# Fitting a nanobody to a DUF2513 protein

The target is a DUF2513 domain-containing protein from Lactobacillaceae, and the sequence may be just one domain of it. The binding site spans a loop and helical surfaces that carry both acidic and basic side chains.

Target: MYLNQDCVRDCLKFIESDLAFGHFLHLSDFLESDNLNGYSEQDIKYTLMKLSETNFLHSTPTIIENNLIAFSTGMLTWNGHKFLDTIRDPEVWSKTKKVTNHLESVSISLLSEIGSKVITNMIDKNL

The binder is a 113-residue nanobody (VHH), numbered sequentially rather than by an antibody scheme.

Starting binder: EVQLVESGGGVVQPGGSLRLSCVASRITFRFYRMAWYRQTPGNQRDWLATINDDGSTKYADSVKGRFTVSRDNAKNTVYLQMNSLRPEDTALYYCRDIEDSYWGQGTLVTVSS

Predicted starting complex, target first:
């Protein structure tokens, strides 16, 4: 399966916006969210499995037979916020995707780096 | 903040067509992803279609082939063309700004003889 970059960003945005301090989100919260119901269950599950491998959140996946059957997460980590802050703005995100759409593969770290350069360019044009 | 105004709802016979519009008050609308949903009383909102900032689209299986989403960035408008309407398409239809999670007030579509 390919990692859907929009789904990664939307999952992080969902956690930031909907997780109350001192609470957790569970797999059913993601699958039932209005914010994410344009994605397939498989896209959401795959995205959450990959996010659980990052330092963006402290999550507990339960994986049986290569399927995500349960998931819980707390708030975004500092690194999760840092990543999301780079690509949250719709103009930054649209321009970042436009720069990368001619490439066959782009890592998450490269995506963040491009987003930072887009932000810097936008600031410079306003000076 | 975003203001979303849906229009084009009404009463139509089965097999008929309607075109819904949603006007967004945003200066940089072209960077935004937009979606259409519908809701019947006592039920959750159902996702119907998404149109991305690059113009690519996705559809729910229940409307694929009958509904078409499009956008006009010059007019800050997203459209939903609904063909071959059925009584089960009767609902309140919403547009949504996915980026900021804003919803419109909705426009009512009634499909009945």
């Amino acid at each position: 399966m390919y990692l859907n970059q929009d789904c990664v960003r939307d999952c992080l945005k969902f956690i930031e916006s909907d997780l109350a301090f001192g609470h957790f989100l569970h797999l059913s919260d993601f699958l039932e969210s209005d914010n994410l119901n344009g994605y397939s269950e498989q896209d959401i599950k795959y995205t959450l499995m990959k996010l659980s491998e990052t330092n963006f959140l402290h999550s507990t996946p339960t994986i049986i037979e290569n399927n995500l059957i349960a998931f819980s997460t707390g708030m975004l980590t500092w690194n999760g916020h840092k990543f999301l802050d780079t690509i949250r703005d719709p103009e930054v995100w649209s321009k970042t995707k436009k720069v990368t759409n001619h490439l066959e593969s782009v890592s998450i770290s490269l995506l963040s780096e491009i987003g930072s350069k887009v932000i810097t360019n936008m600031i410079d044009k306003n000076l | 903040e975003v203001q979303l105004v849906e229009s084009g709802g009404g009463v139509v016979q089965p097999g008929g067509s309607l075109r819904l519009s949603c006007v967004a008050s945003r200066i940089t609308f072209r960077f935004y992803r937009m979606a259409w949903y519908r809701q019947t009383p006592g039920n959750q909102r159902d996702w119907l279609a998404t149109i991305n900032d690059d113009g690519s689209t996705k559809y729910a299986d229940s409307v694929k082939g009958r509904f078409t989403v499009s956008r006009d960035n010059a007019k800050n408008t997203v459209y939903l063309q609904m063909n071959s309407l059925r009584p089960e398409d009767t609902a309140l239809y919403y547009c949504r700004d996915i980026e900021d999670s804003y919803w419109g007030q909705g426009t009512l579509v009634t499909v009945s003889s």

All structures and outcomes here are computed, not measured, so real binding may differ. Each variant makes its substitutions in the running best, which at first is the starting binder.

## 1. N52W and K58N

What is predicted to happen to binding in the N52W, K58N variant? It likely goes up.

In the binder's CDR2, N52 makes no lasting contact and K58 only grazes the target's G38 and Y39. W52 lies against both and hydrogen bonds to Y39, while N58 hydrogen bonds to the G38 backbone. Glycine leaves the loop exposed, which plausibly suits a broad ring and a short amide. A few CDR3 contacts lapse, but both substitutions are carried forward.

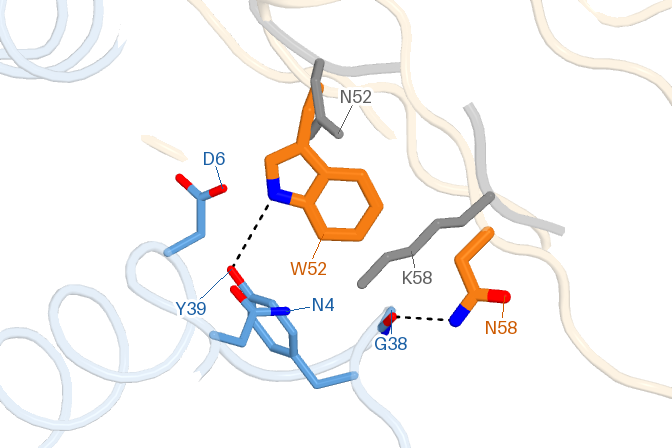
N52W and K58N near target N4, D6, G38 and Y39, with old side chains gray, new ones orange and target residues blue. Each close-up shows one of several predicted models, with close polar atoms joined by dashes; the text follows the consensus of the predictions, so the two can differ.

## 2. F31S and D53Y

After F31S and D53Y, is the binder expected to bind more or less avidly? Much less avidly, it seems.

In CDR1, F31 covers the target's P90, E91, S94 and K95; serine touches P90 and E91 and hydrogen bonds to S94. In CDR2, tyrosine reaches the target's D6, W93 and K97 but forfeits D53's salt bridge to K97 and hydrogen bond to S94. This pair alone cannot show which change is costly.

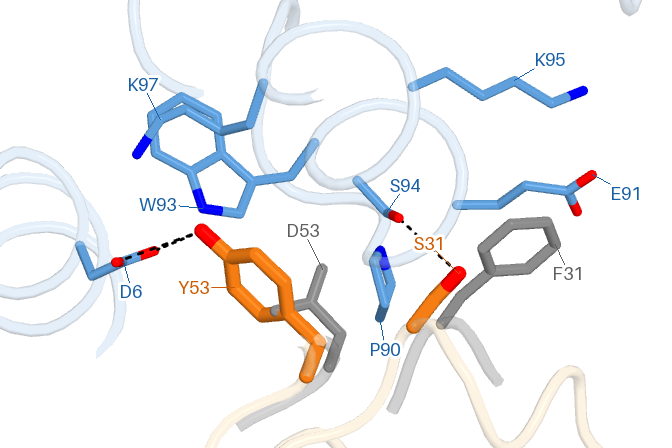
F31S and D53Y near target D6, P90, E91, W93, S94, K95 and K97.

## 3. F31I and R96E

Is the F31I, R96E variant a stronger predicted binder than the running best? No, far weaker.

The variant cannot be placed reliably on the target, so its contacts are unknown. The binder's R96, in CDR3, normally hydrogen bonds to the target's N35 and the backbone of D34. Glutamate cannot donate those bonds and might be repelled by D34, though F31I could also contribute.

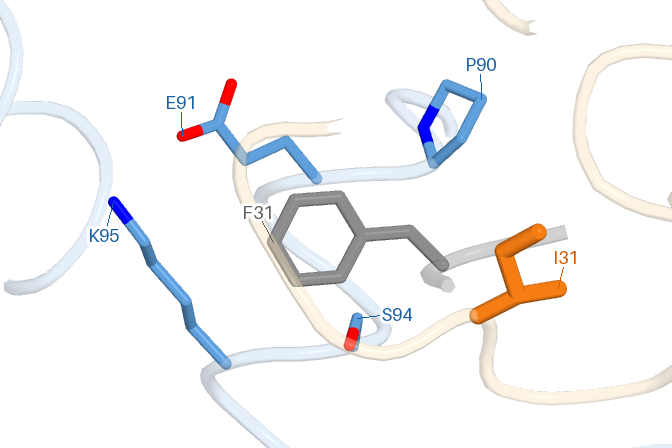
F31I near target P90, E91, S94 and K95.

## 4. F31S

In short, what is the expected effect of F31S on binding? It is expected to have essentially none.

Serine touches only the target's E91, where phenylalanine also covers P90, S94 and K95. The ring apparently adds little, which points to D53Y as the problem in variant 2. The running best keeps F31.

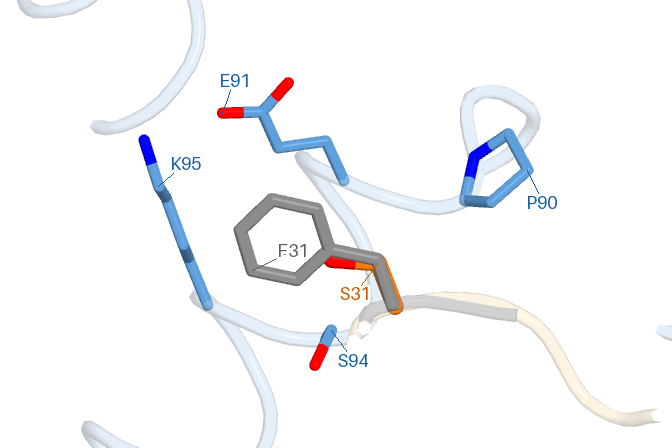
F31S near target P90, E91, S94 and K95.

## 5. S101H

Is the S101H variant predicted to bind more tightly than the running best? No, about as tightly.

The binder's S101, in CDR3, has no persistent partner, whereas histidine rests against the target's N35. Binder E99 regains a backbone hydrogen bond to target K13, while binder W52 loses touch with target G38. These small changes may cancel, and the substitution is not kept.

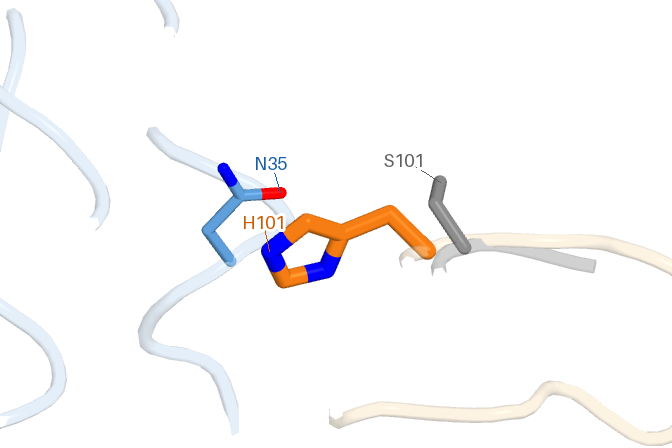
S101H near target N35.

## 6. R33T and I98L

What does the prediction say happens to binding with R33T and I98L? It likely stays put.

The binder's R33, in CDR1, forms a salt bridge with the target's D10 and a hydrogen bond with Y39, but also sits near the positive R9 and K13. Threonine loses attraction and repulsion together, perhaps an even trade. In CDR3, leucine merely brushes target K13, as isoleucine does N35. Neither substitution is kept.

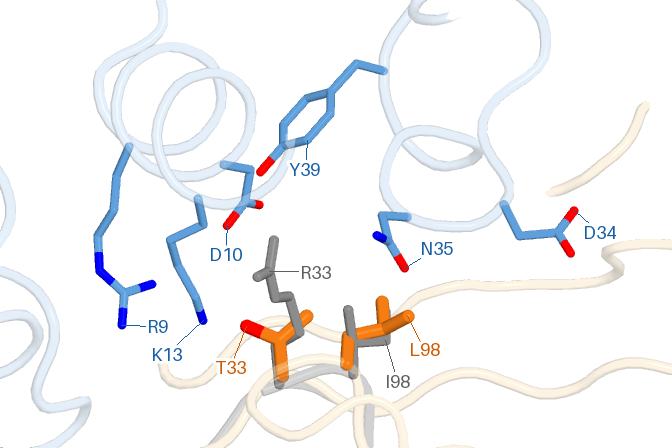
R33T and I98L near target R9, D10, K13, D34, N35 and Y39.

## 7. D53Y

After D53Y alone, is modelled binding more or less avid? Far less avid, it seems.

Tyrosine hydrogen bonds to the target's D6 and W93, leans on W93, S94 and K97, and removes an acid from beside D6. Even so, this apparently cannot replace aspartate's salt bridge to K97 and hydrogen bond to S94. A compact, charge-matched side chain seems worth more here than extra contact area, so D53 stays.

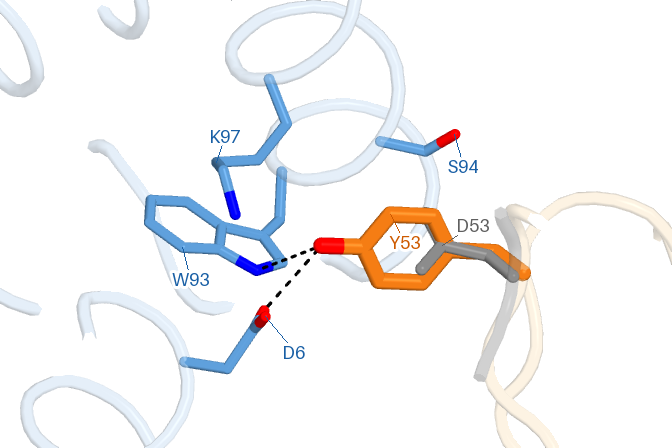
D53Y near target D6, W93, S94 and K97.

## 8. F31R and I98M

Is the F31R, I98M variant expected to be a stronger binder than the running best? Yes, stronger.

Arginine gives up F31's contacts and finds no regular partner, while flexible methionine settles against the target's N35. Binder R33 leaves target R9, K13 and Y39 to hydrogen bond with the backbone of N35 and N37, and binder T50 also bonds to the N37 backbone. This closer hold on the loop may explain the gain, though neither substitution is isolated. Both are carried forward.

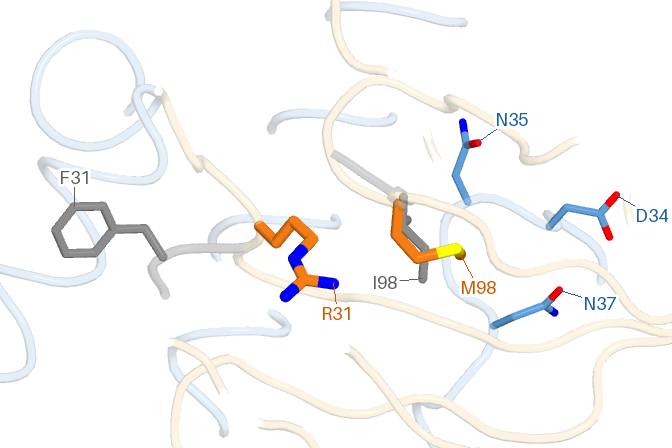
F31R and I98M near target D34, N35 and N37, with the old binder laid onto the new pose.

## 9. R31S

Briefly, what effect should R31S have on binding? It is expected to enhance binding.

Serine tucks against the target's P90, where arginine has no settled contact, although binder R33 loses its bond to the target's N37 backbone. A long, charged side chain without a partner may be a liability here. Serine only matches phenylalanine in variant 4, so the gain probably comes from removing arginine. S31 joins the running best.

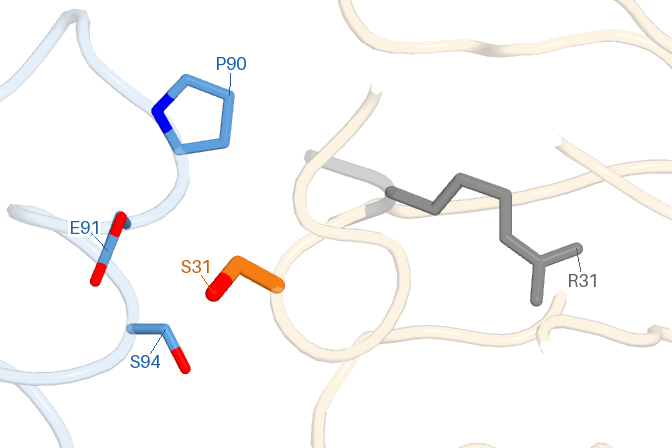
R31S near target P90, E91 and S94, with the old binder laid onto the new pose.

## 10. D53R and R96Y

Does the D53R, R96Y variant bind more tightly than the running best in the prediction? No, much less tightly.

Arginine at 53 cannot pair with the target's K97 and only skims P90, E91 and S94. Tyrosine at 96 loses the hydrogen bonds to target D34 and N35, hardly reaching the latter. The binder sits differently and sheds contacts with target P90 and N37, plausibly because two polar anchors go at once.

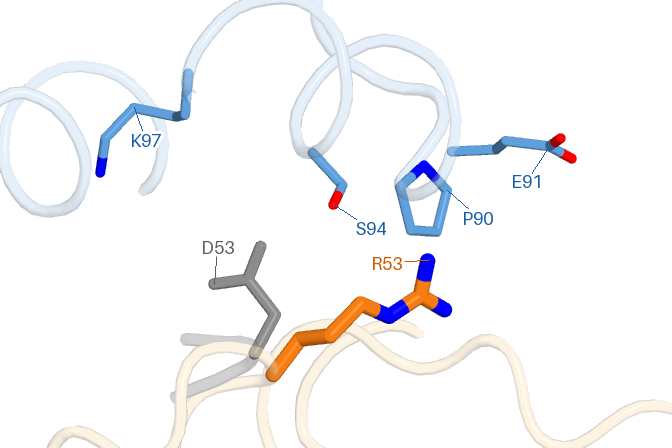
D53R near target P90, E91, S94 and K97.

## 11. R33K and M98A

What is expected to happen to binding in the R33K, M98A variant? It likely drops sharply.

Lysine preserves arginine's salt bridge to the target's D10 and its bond to the N35 backbone. Alanine loses methionine's light touch on target D34, N35 and N37. Binder Y32 moves from target P90 to D6 and D10, and binder R96 releases the D34 backbone. Methionine may help seat these loops, but the direct contacts hardly explain so large a loss.

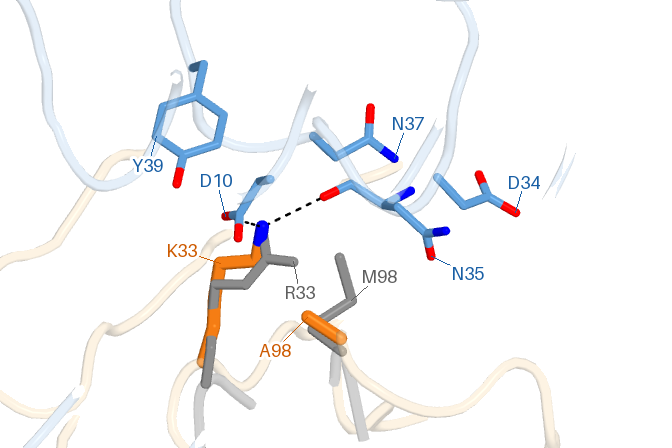
R33K and M98A near target D10, D34, N35, N37 and Y39.

## 12. D53W and E99W

After D53W and E99W, is predicted binding more or less avid? Much less avid, it seems.

No dependable binding arrangement emerges. In the running best, the binder's E99, in CDR3, forms salt bridges with the target's R9 and K13, while binder D53 pairs with target K97. Two bulky, neutral rings can supply none of those charge pairs, a likely reason for the loss.

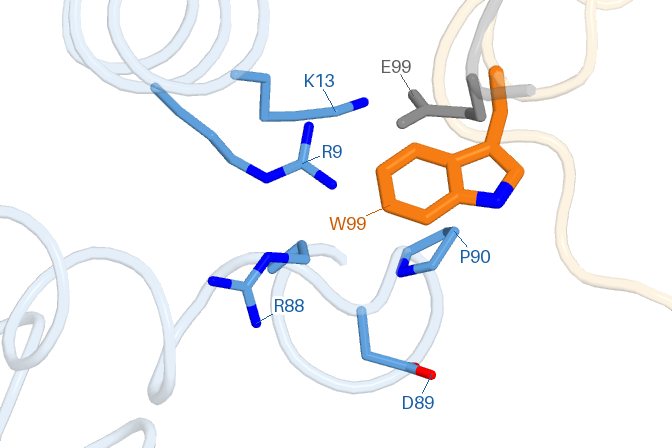
E99W near target R9, K13, R88, D89 and P90.

## 13. S31L and R33T

Is the S31L, R33T variant a stronger predicted binder than the running best? No, far weaker.

Leucine touches the target's E91 as well as P90, but threonine abandons R33's links to target D10 and the N35 backbone. Binder T50 and D53 also lose their hydrogen bonds to target N37 and S94. R33T is tolerated in variant 6, so either arginine matters more now that it holds the loop, or leucine disturbs the fit.

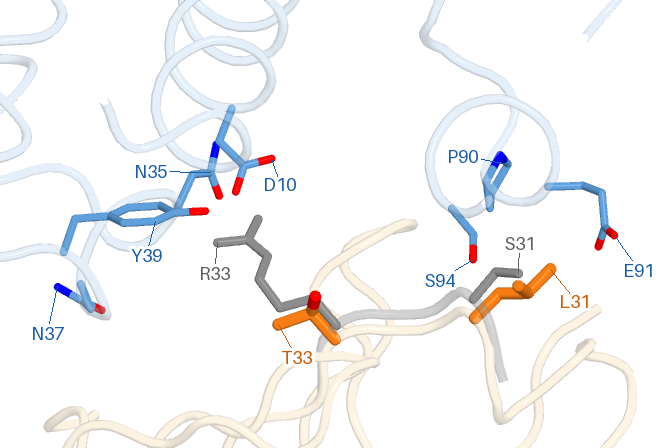
S31L and R33T near target D10, N35, N37, Y39, P90, E91 and S94.

## 14. S31N and E99L

In a sentence, what is the expected effect of S31N and E99L? They are expected to diminish binding greatly.

The variant's position on the target is too uncertain to read contacts from. Serine to asparagine is a modest change beside the target's P90, whereas leucine removes the charge that pairs with target R9 and K13. E99L is the likelier cause, though it is not tested alone.

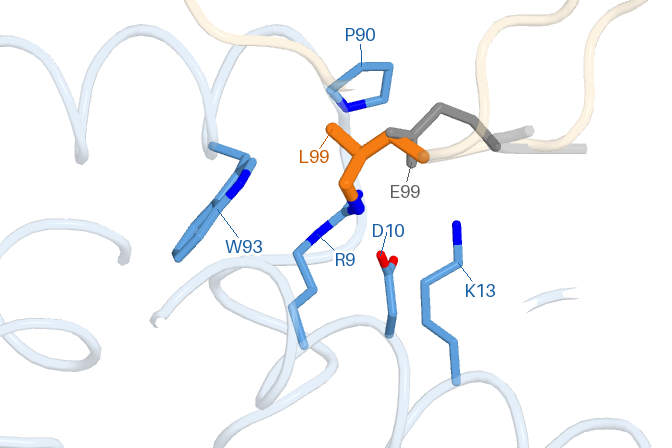
E99L near target R9, D10, K13, P90 and W93.

## 15. R30L and N58I

Is the R30L, N58I variant predicted to bind more tightly than the running best? No, far less tightly.

Leucine loses the salt bridge between the binder's R30, in CDR1, and the target's E91. Isoleucine still touches target G38, but its side chain cannot hydrogen bond to the backbone as N58 does. Binder T50 also loses its bond to target N37. Both sites seem to prefer polar partners, although their shares of the loss are unknown.

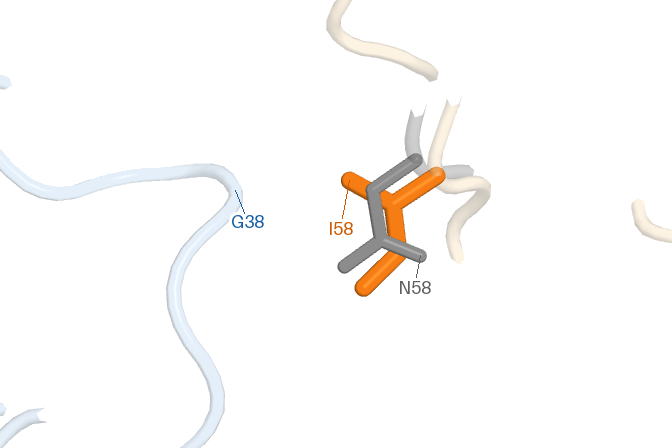
N58I near target G38.

## 16. W52G and N58G

What happens to modelled binding in the W52G, N58G variant? It likely falls steeply.

Tryptophan, which now spans the target's D6, G38 and Y39, disappears along with asparagine's bond to G38, and neither glycine makes up the contact. Binder R33 and T50 release the target loop's backbone, and R33 returns toward the positive R9 and K13. The CDR2 pair therefore seems to support its neighbors too.

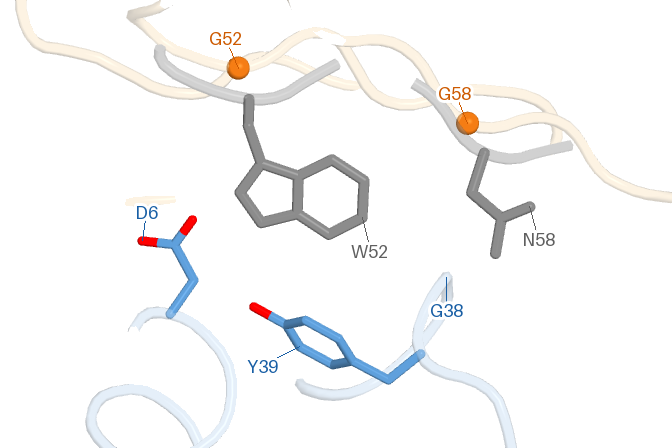
W52G and N58G near target D6, G38 and Y39.

## 17. W52Y and N58P

After W52Y and N58P, should the binder bind more or less avidly? Far less avidly, the prediction suggests.

Tyrosine keeps the contact with the target's D6 and the hydrogen bond to Y39, but no longer lies against G38 or Y39. Proline scarcely reaches G38, cannot donate a hydrogen bond and may distort CDR2. Binder R33 and T50 again release the loop's backbone, so an aromatic ring at 52 does not suffice in this pairing.

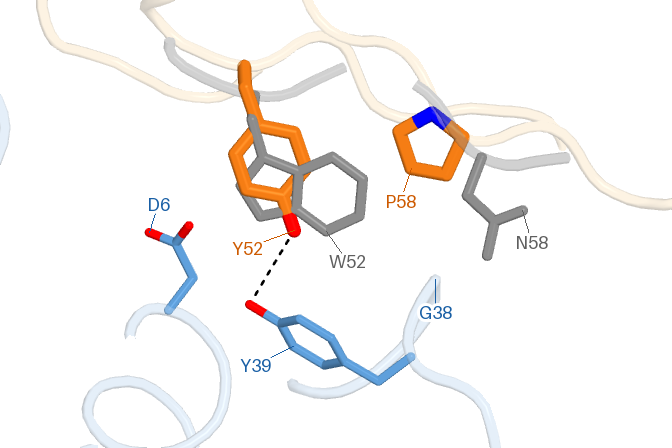
W52Y and N58P near target D6, G38 and Y39.

## 18. D53H and E99W

Is the D53H, E99W variant expected to be a stronger binder than the running best? No, much weaker.

The prediction offers no trustworthy placement. Histidine is smaller than the tryptophan of variant 12, yet it likewise lacks a negative charge for the target's K97, and W99 has none for target R9 and K13. Reducing the bulk at 53 brings no rescue, which is consistent with charge mattering.

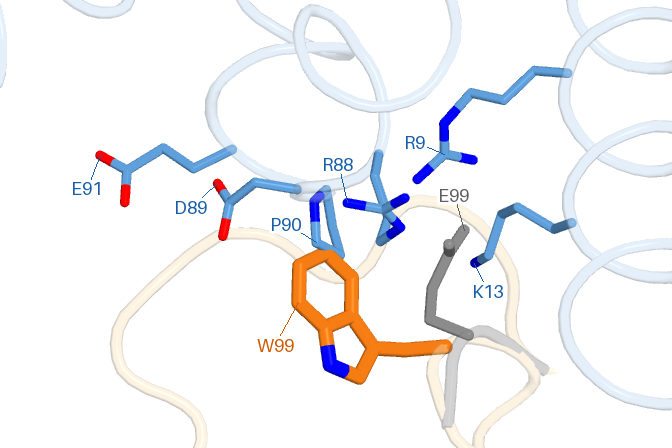
E99W near target R9, K13, R88, D89, P90 and E91, with the variant laid onto the earlier design's pose.

## 19. W52F

In brief, what is the expected effect of W52F? It is expected to diminish binding.

Phenylalanine still rests on the target's D6 and Y39, but loses G38 and lacks the ring NH for a hydrogen bond to Y39. Binder R33 picks up a bond to Y39, while binder T50 loses its bond to target N37. Tryptophan's breadth and its donor group probably both help, and W52 stays.

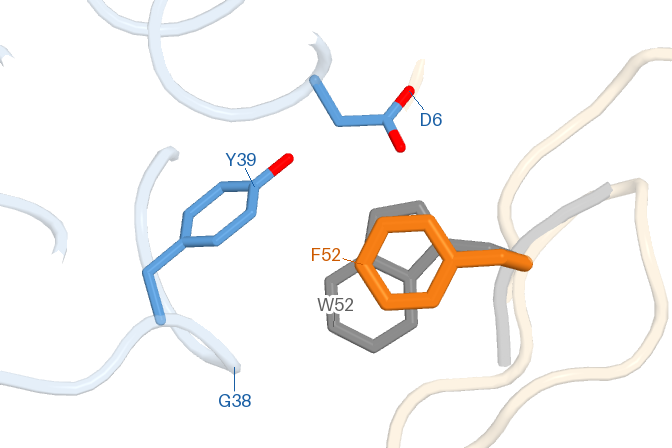
W52F near target D6, G38 and Y39.

## What the target wants from a binder

The best design overall is variant 9, carrying F31S, N52W, K58N and I98M. It has a confidently modelled interface and is predicted to bind far better than the starting binder.

Final binder: EVQLVESGGGVVQPGGSLRLSCVASRITFRSYRMAWYRQTPGNQRDWLATIWDDGSTNYADSVKGRFTVSRDNAKNTVYLQMNSLRPEDTALYYCRDMEDSYWGQGTLVTVSS

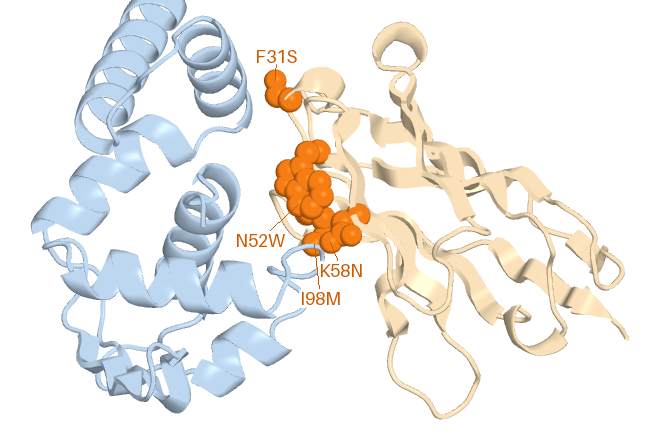
The final complex, with the target pale blue, the binder pale orange and side chains that differ from the start as orange spheres.

The predictions favor a close hold on the target loop from D34 to Y39. Binder W52 provides a broad ring that can donate a hydrogen bond, while N58, T50, R33 and R96 bond to the loop's backbone. Framework residues Y37 and W47 rest against the same loop, though neither is varied. Methionine at 98 accompanies the better fit, without being tested alone.

On the helices, the predictions favor matched charges: binder D53 with target K97, binder E99 with target R9 and K13, binder R33 with target D10, and binder R30 with target E91. The case is clearest for D53, since the others change only in pairs. At binder position 31, beside target P90, a small serine is enough.

The predictions disfavor trading these charge pairs for aromatic or greasy side chains, shrinking W52, removing the hydrogen bond donors at 58 and 96, or leaving an unpaired arginine at 31.